Swapping side chains on a minibinder against an Hsp90 activator homologue domain

The target is an Activator of Hsp90 ATPase homologue 1/2-like C-terminal domain-containing protein from Alphaproteobacteria: MLARTEKMADDELVIERVFDAPVALVWRIWSDPEHLKRWFGPADFTCPVFELDFREGGTYRAMIHADKYGDSWFGGTFAQIRPNEKIVMSFAWEEGSGETHDTTITVTFAEKDGRTVQRFRQAPFPDVESRDSHYDGWSECLDKGLAYGERLAGEA

The starting binder has 94 residues: SARAVLRALDRGDRRALARALRRHLEELRDELDPEGFQRAVRRIGRESGLKRSGMPPFMKFARAADDASLDALADIIADLDPDSIREAFERLAQ

A model of the two together, with the target as the first chain:
Amino acid sequence: MLARTEKMADDELVIERVFDAPVALVWRIWSDPEHLKRWFGPADFTCPVFELDFREGGTYRAMIHADKYGDSWFGGTFAQIRPNEKIVMSFAWEEGSGETHDTTITVTFAEKDGRTVQRFRQAPFPDVESRDSHYDGWSECLDKGLAYGERLAGEA
Amino acid sequence: SARAVLRALDRGDRRALARALRRHLEELRDELDPEGFQRAVRRIGRESGLKRSGMPPFMKFARAADDASLDALADIIADLDPDSIREAFERLAQ
Repeated sequence: MLARTEKMADDELVIERVFDAPVALVWRIWSDPEHLKRWFGPADFTCPVFELDFREGGTYRAMIHADKYGDSWFGGTFAQIRPNEKIVMSFAWEEGSGETHDTTITVTFAEKDGRTVQRFRQAPFPDVESRDSHYDGWSECLDKGLAYGERLAGEA
Repeated sequence: SARAVLRALDRGDRRALARALRRHLEELRDELDPEGFQRAVRRIGRESGLKRSGMPPFMKFARAADDASLDALADIIADLDPDSIREAFERLAQ
């Protein structure tokens, strides 16, 4: 059962997805830049660049692209990585690509009966409008990640 | 001006609409400080029916505010739902 009734504070977003896939596979689509490049970004976007130093203290830098919006760059630093359980990283748009204030993203994973519950949280947003806009964008992105991960699971 | 945008909508001329929007955005950039311009552009996008998932990339153009960015903003808005654009600009013209 997803925690769909959990109340979000005005400055945070929380999105859950359940993969019909083992946690090791879901972890892989987050930890390998070749996988990230295939699913990251809202529905109308591709992700041509994902540079990733996947370790605590490591950095990442990525770019999503849509013809009408052009290139949008973002990145951050990993504060915590617990394999198959948790990723904590900062997130900010680069200057010229979006709001530049730092937020923290926390992604957790829990496996039960061959399925993986992924919980994605980001905070703090400067206001509810910014939070809602990013909620919609991440929802589209995480839908693509779900579809991608389940496709990979079906190929195994 | 807002009235020029409404006249372009009445004609159903997409090119005229984009030009009127571009001119209106330039007027706002000239009249407002950067934060005021960004707030006005965000309001126009929201009220004209821009999807919320598109707002963050849309707003990078408002922050840059150079001529190419005003072109991009006008083109994005011009492709939104005409009824939503009309409602947004009717409020602005009051």

The site on the target includes an acidic helix bearing Glu129, Asp132, Asp136 and Glu140, strands bearing Tyr69, Ser72 and Trp93, and loops that contribute Phe45 and the stretch from Gly96 to Glu99. The binder meets it mainly with its fourth helix, flanked by the third and fifth. Every structure and binding effect here is computed, not measured. Each trial makes one swap in the working design, the best binder so far.

Suppose someone claims that the I76V variant and the working design bind about equally. True or false? True, as predicted. The binder's Ile76, in helix 5, rests against the target's Tyr69, and valine keeps that contact with one carbon fewer. The extra carbon seems to matter little, and Ile76 stays.

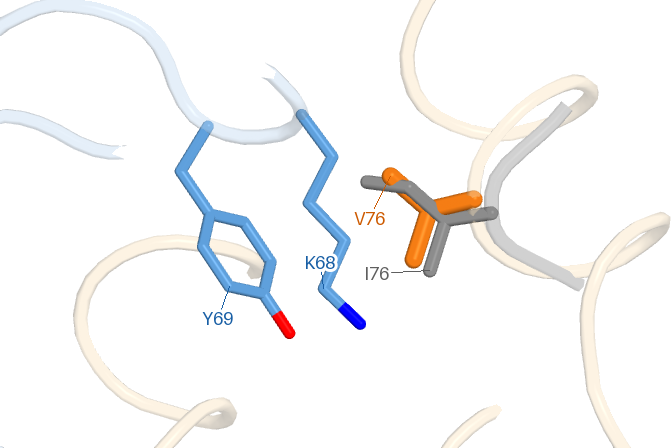
I76V is shown beside the target's Lys68 and Tyr69, with the old side chain gray, the new one orange and target residues blue. Dashes in these pictures mark polar contacts in a single prediction; some don't hold up in repeat predictions, and the text doesn't count them.

If the R42K variant were built, would it beat the working design? Probably not; the two are predicted to be even. The binder's Arg42, in helix 3, forms a salt bridge with the target's Glu99 and lies against Glu129. Lysine keeps only the Glu129 contact, which suggests the bridge is worth little. Arg42 remains.

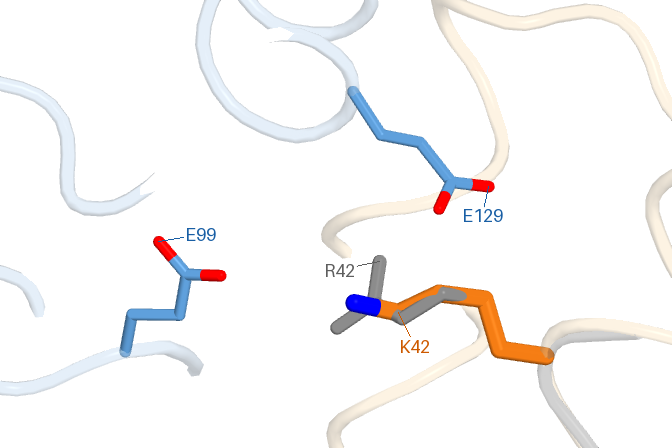
R42K is shown with the target's Glu99 and Glu129.

Does F61M tighten or loosen the binder's hold on the target? It loosens it, by prediction. Both Phe61 and its replacement in binder helix 4 touch the target's Tyr69, so the contacts alone do not explain the loss. A rigid ring may fill this space better than a flexible chain, and Phe61 is kept.

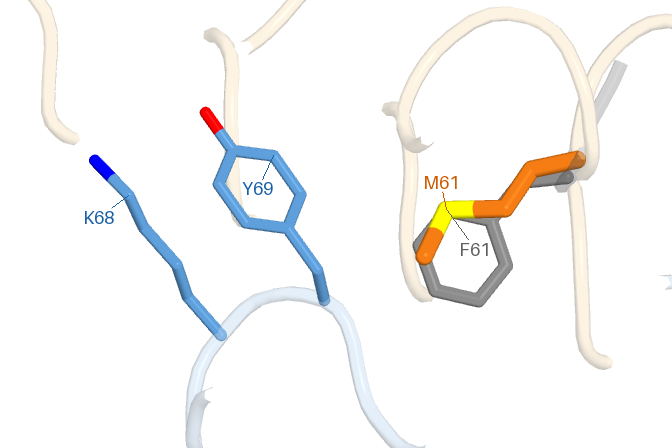
F61M is shown near the target's Lys68 and Tyr69.

The M55E variant binds about as well as the working design: true or false? True, in the model. Met55, in binder helix 4, only grazes the target's Ser133. Glutamate packs against Ser133 and His134 and hydrogen bonds to the His134 backbone, while the binder's Arg52 stops packing on Asp132. Gains and losses may cancel, and Met55 stays.

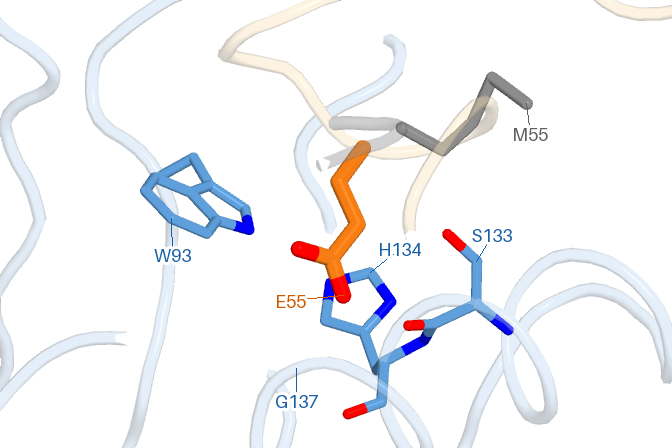
M55E is shown with the target's Trp93, Ser133, His134 and Gly137, the old binder laid onto the new pose.

Would an R42F variant outdo the working design? Probably not; they are expected to tie. Phenylalanine at this helix 3 position still leans on the target's Glu129 but cannot form a salt bridge with Glu99. Even the positive charge appears dispensable here, though with nothing gained Arg42 is retained.

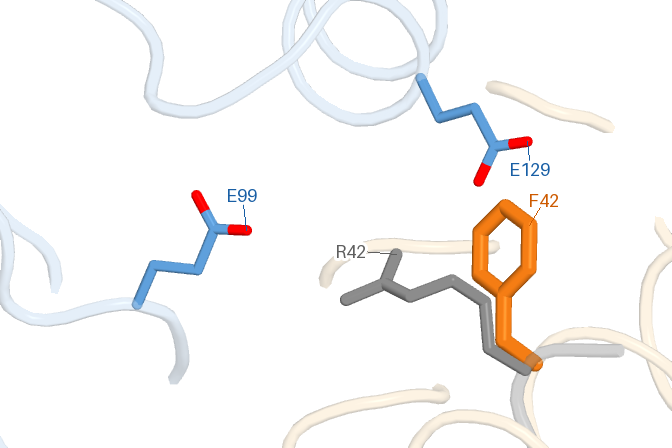
R42F is shown with the target's Glu99 and Glu129.

Is binding stronger or weaker after R63F? Stronger, the prediction says. Arg63, in binder helix 4, lies against the target's Gly98 and Glu99 without forming a salt bridge, and phenylalanine touches the same residues. A flat ring may cover this loop at less cost than a flexible, charged chain that must shed water. Phe63 joins the working design.

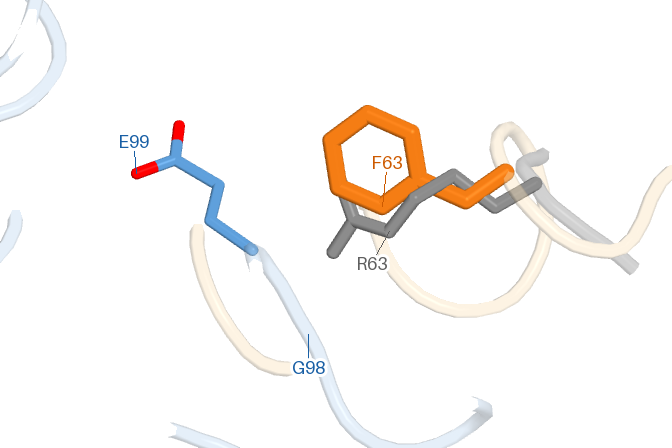
R63F is shown against the target's Gly98 and Glu99.

Take the claim that K60P leaves binding about the same. Is it true? No; the variant is predicted to bind far worse. Lys60, in binder helix 4, hydrogen bonds to the target's Ser72 and the backbone of Tyr69 and Asp71, and packs against Ser97. With proline, the model finds no reliable way to dock the binder. Proline cannot donate those bonds and may also distort the helix, so Lys60 stays.

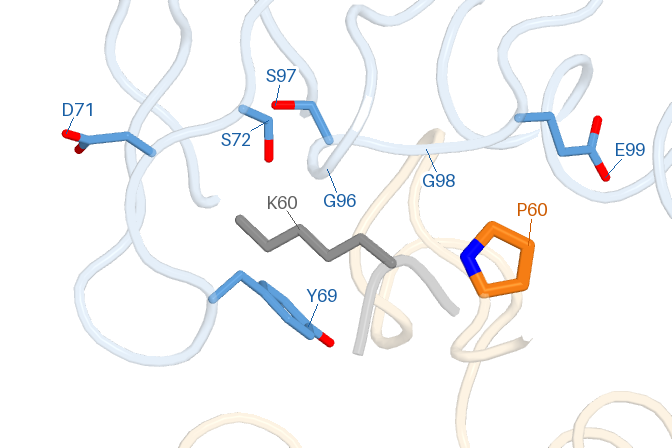
The K60P variant is laid onto the earlier design's pose, near the target's Tyr69, Asp71, Ser72 and Gly96 to Glu99.

Assuming the K60R variant were made, would it come out ahead? Probably not; it is predicted to fall short. Arginine keeps the hydrogen bond to the target's Asp71 backbone but merely touches Ser72, and loses Tyr69 and Ser97. The binder's Phe63 gains contact with Gly96, while Arg52 stops packing on Asp132 and Phe61 leaves Tyr69. Charge alone seems insufficient: lysine's compact tip probably fits these bonding partners better, and it is kept.

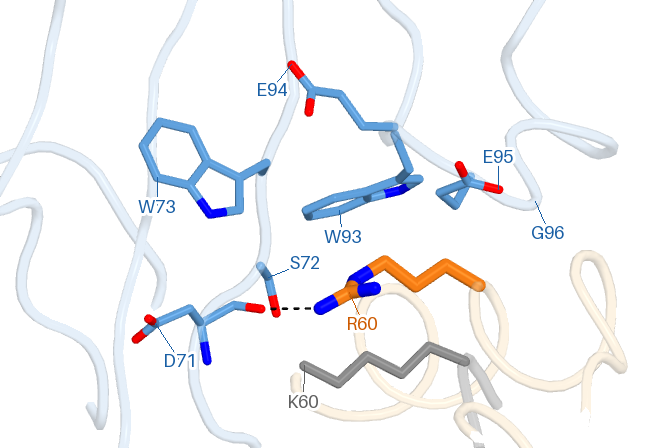
K60R is shown with nearby target residues, including Asp71, Ser72, Trp93 and Gly96.

Which way does G45A move binding? Toward better, as computed. Position 45 lies in binder helix 3, and neither residue has a lasting contact with the target. Alanine favors a helix more than glycine does, so the gain may come from steadying the binder itself. Ala45 is carried forward.

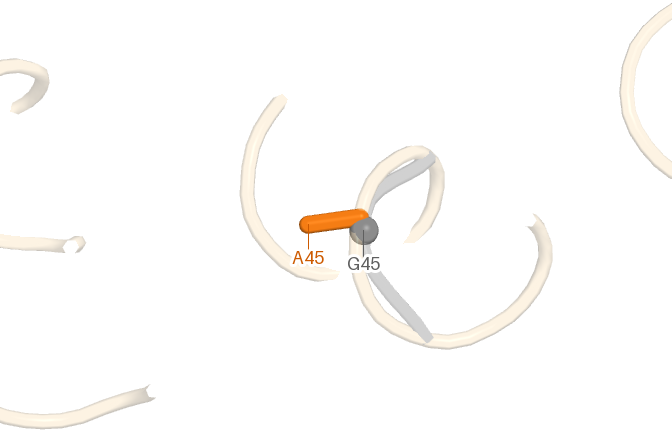
G45A is shown with no target residue close enough to be drawn.

True or false: the G54A variant and the working design bind about equally? False; the variant is predicted to bind better. Gly54, in binder helix 4, hardly reaches the target's Tyr69, whereas alanine's methyl group packs against it. The binder's Pro57 gives up Tyr69, and Arg52 loses its salt bridge with Asp132. The new packing, perhaps with a firmer helix, appears to outweigh these losses, and Ala54 is adopted.

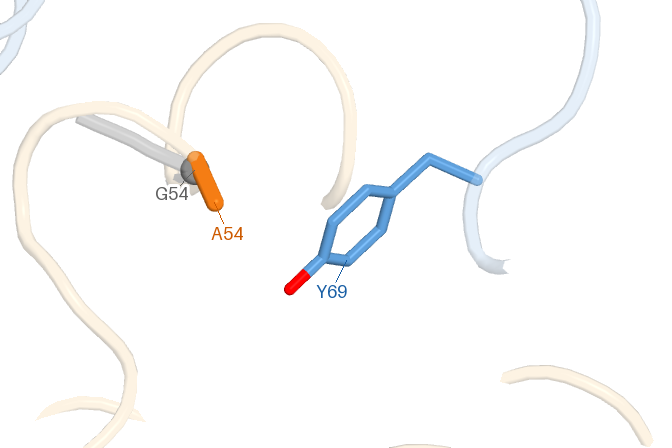
G54A is shown beside the target's Tyr69.

If built, would the P57H variant beat the working design? Probably not; its predicted binding is weaker. Pro57, in binder helix 4, rests on the target's Phe45. Histidine keeps that contact, adds Ile64, Tyr69 and Trp93, and hydrogen bonds to Ser72. The binder's Arg52 regains its bridge to Asp132, but Pro56 comes away from Trp93 and Ile76 from Lys68. The larger ring may unseat its neighbors, so extra contacts need not help. Pro57 stays.

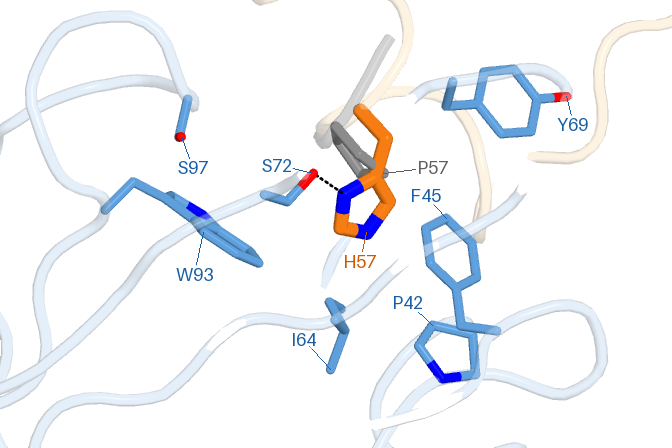
P57H is shown among target residues including Phe45, Ile64, Tyr69, Ser72 and Trp93.

Compared with the working design, does the D75E variant hold the target more tightly or less? Neither; modelled binding looks about equal. At this position in binder helix 5, neither acid makes steady contact with the target. Lengthening the chain while keeping its charge probably changes little, and Asp75 remains.

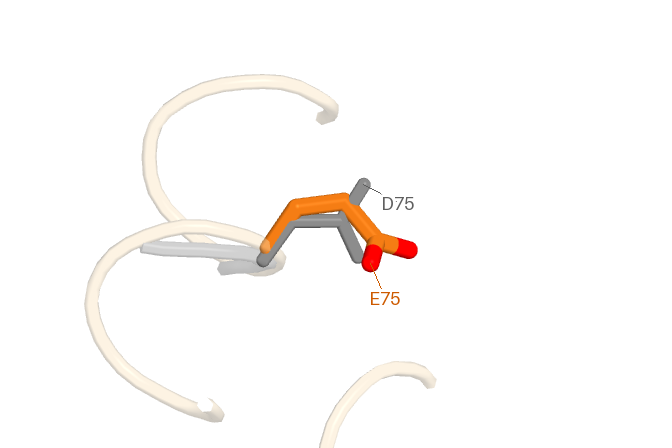
D75E is shown with no target residue near enough to appear.

Now that the working design has changed, is it true that F61M leaves binding about equal? No; the prediction is again worse. The binder's Phe61 now only brushes the target's Tyr69, methionine holds no steady contact, and Arg52 stops packing on Asp132. With so little direct contact at stake, the ring may serve mainly to support helix 4. Phe61 is kept.

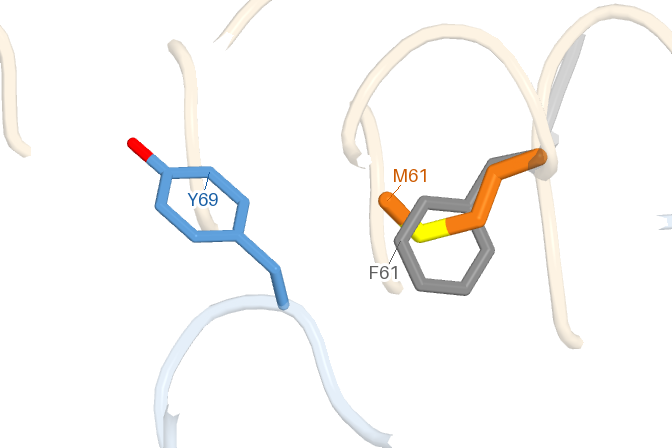
F61M is shown near the target's Tyr69.

Would the S53E variant, once made, bind better than the working design? Probably not; it is predicted to fall far short. Ser53, in binder helix 4, packs against the target's Asp136 and hydrogen bonds to Glu140. Glutamate presses a negative charge against both acids, the hydrogen bond goes, and the binder's Lys51 loses its salt bridge with Glu140. Repulsion is the likely cause, and Ser53 stays.

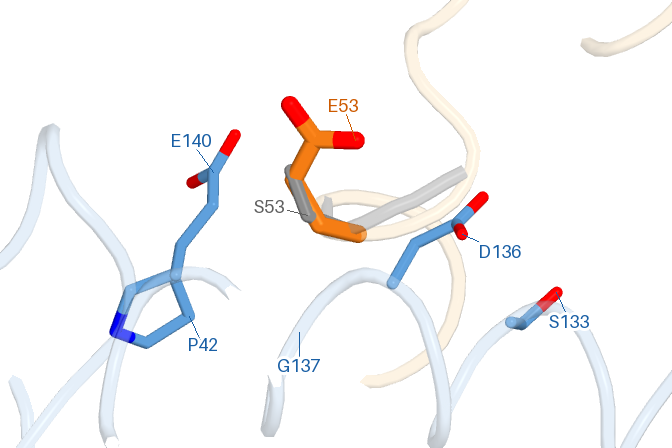
S53E is shown with target residues including Asp136, Gly137 and Glu140.

Is the binder better or worse off with P56K? Far worse, in predicted binding. Pro56, in binder helix 4, nestles against the target's Trp93, Ser133 and His134, and lysine keeps only Trp93. The binder's Arg52 regains its bridge to Asp132 and Pro57 touches Tyr69, but Ile76 leaves Lys68. A long, charged chain seems ill suited to this niche, so Pro56 is retained.

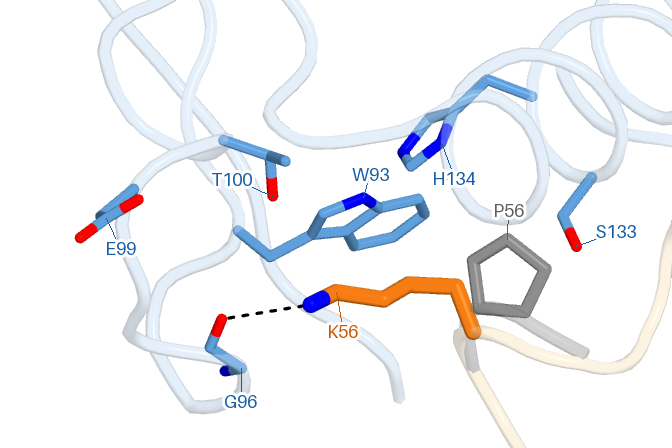
P56K is shown with target residues including Trp93, Ser133 and His134.

The P56L variant binds about as well as the working design: true or false? False; it is computed to bind far worse. Leucine keeps all of proline's target partners and adds Glu99, while the binder's Pro57 picks up Tyr69. These contacts do not explain the drop. Since lysine also does poorly, proline's compact shape or its constraint on the backbone probably matters, and Pro56 stays.

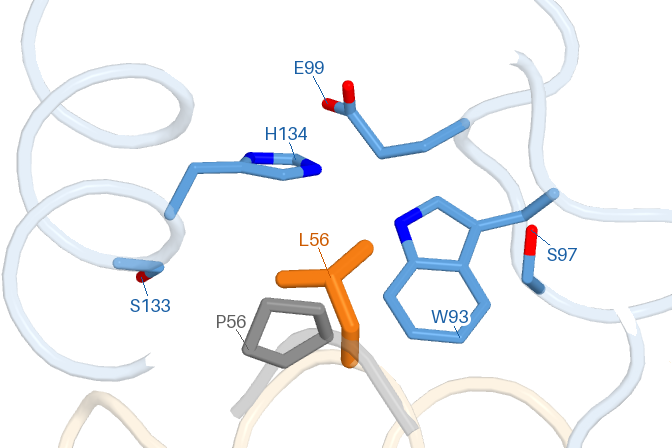
P56L is shown with the target's Trp93, Ser97, Glu99, Ser133 and His134.

Assuming the K60E variant were built, would it beat the working design? Probably not; predicted binding is far worse. The binder's Lys60 now hydrogen bonds to the target's Tyr69 backbone and Ser72 and lies against Ser97. With glutamate, no dependable bound arrangement emerges. It cannot donate those bonds, and its charge is probably unwelcome on this acidic surface. Lys60 is kept.

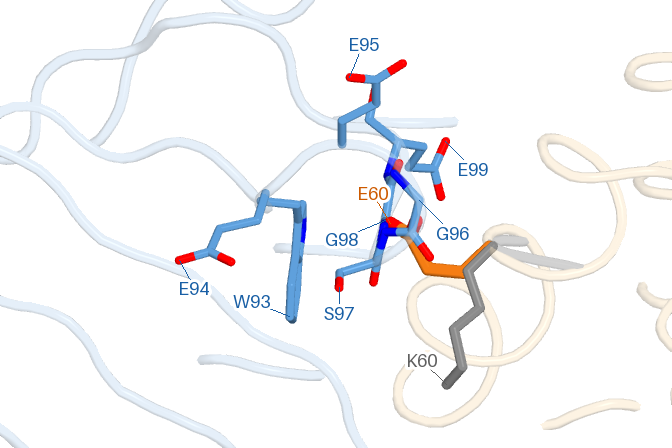
The K60E variant is laid onto the earlier design's pose, near the target's Trp93 to Glu99.

The best design carries R63F, G45A and G54A, has a confidently modelled interface, and is predicted to bind far better than the start: SARAVLRALDRGDRRALARALRRHLEELRDELDPEGFQRAVRRIARESGLKRSAMPPFMKFAFAADDASLDALADIIADLDPDSIREAFERLAQ

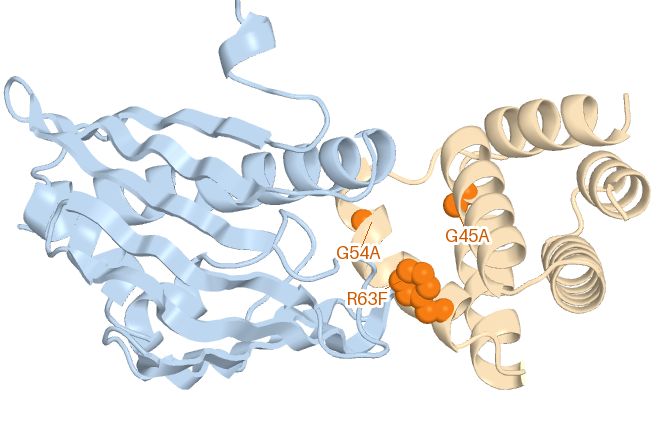
The whole final complex shows the target in pale blue, the binder in pale orange and the side chains that differ from the start as orange spheres.

For this target, the predictions favor an interface carried by binder helix 4. They favor lysine at 60, donating hydrogen bonds to the target's Ser72 and nearby backbone; proline at 56, against Trp93, Ser133 and His134; and proline at 57, on Phe45. Position 53 suits a small, neutral hydrogen bond donor facing Glu140. Alanine at 54 meets Tyr69, phenylalanine at 63 covers Glu99, and phenylalanine at 61 and alanine at 45 probably support the binder's own shape.

The binder's Arg46, Lys51 and Arg52 pair with target acids in the model, but their worth is untested. Positions 42, 55, 75 and 76 tolerate the swaps tried. The predictions argue against glutamate at 53 or 60, proline or even arginine at 60, methionine at 61, and bulkier residues in place of the prolines at 56 and 57, even when those touch more of the target.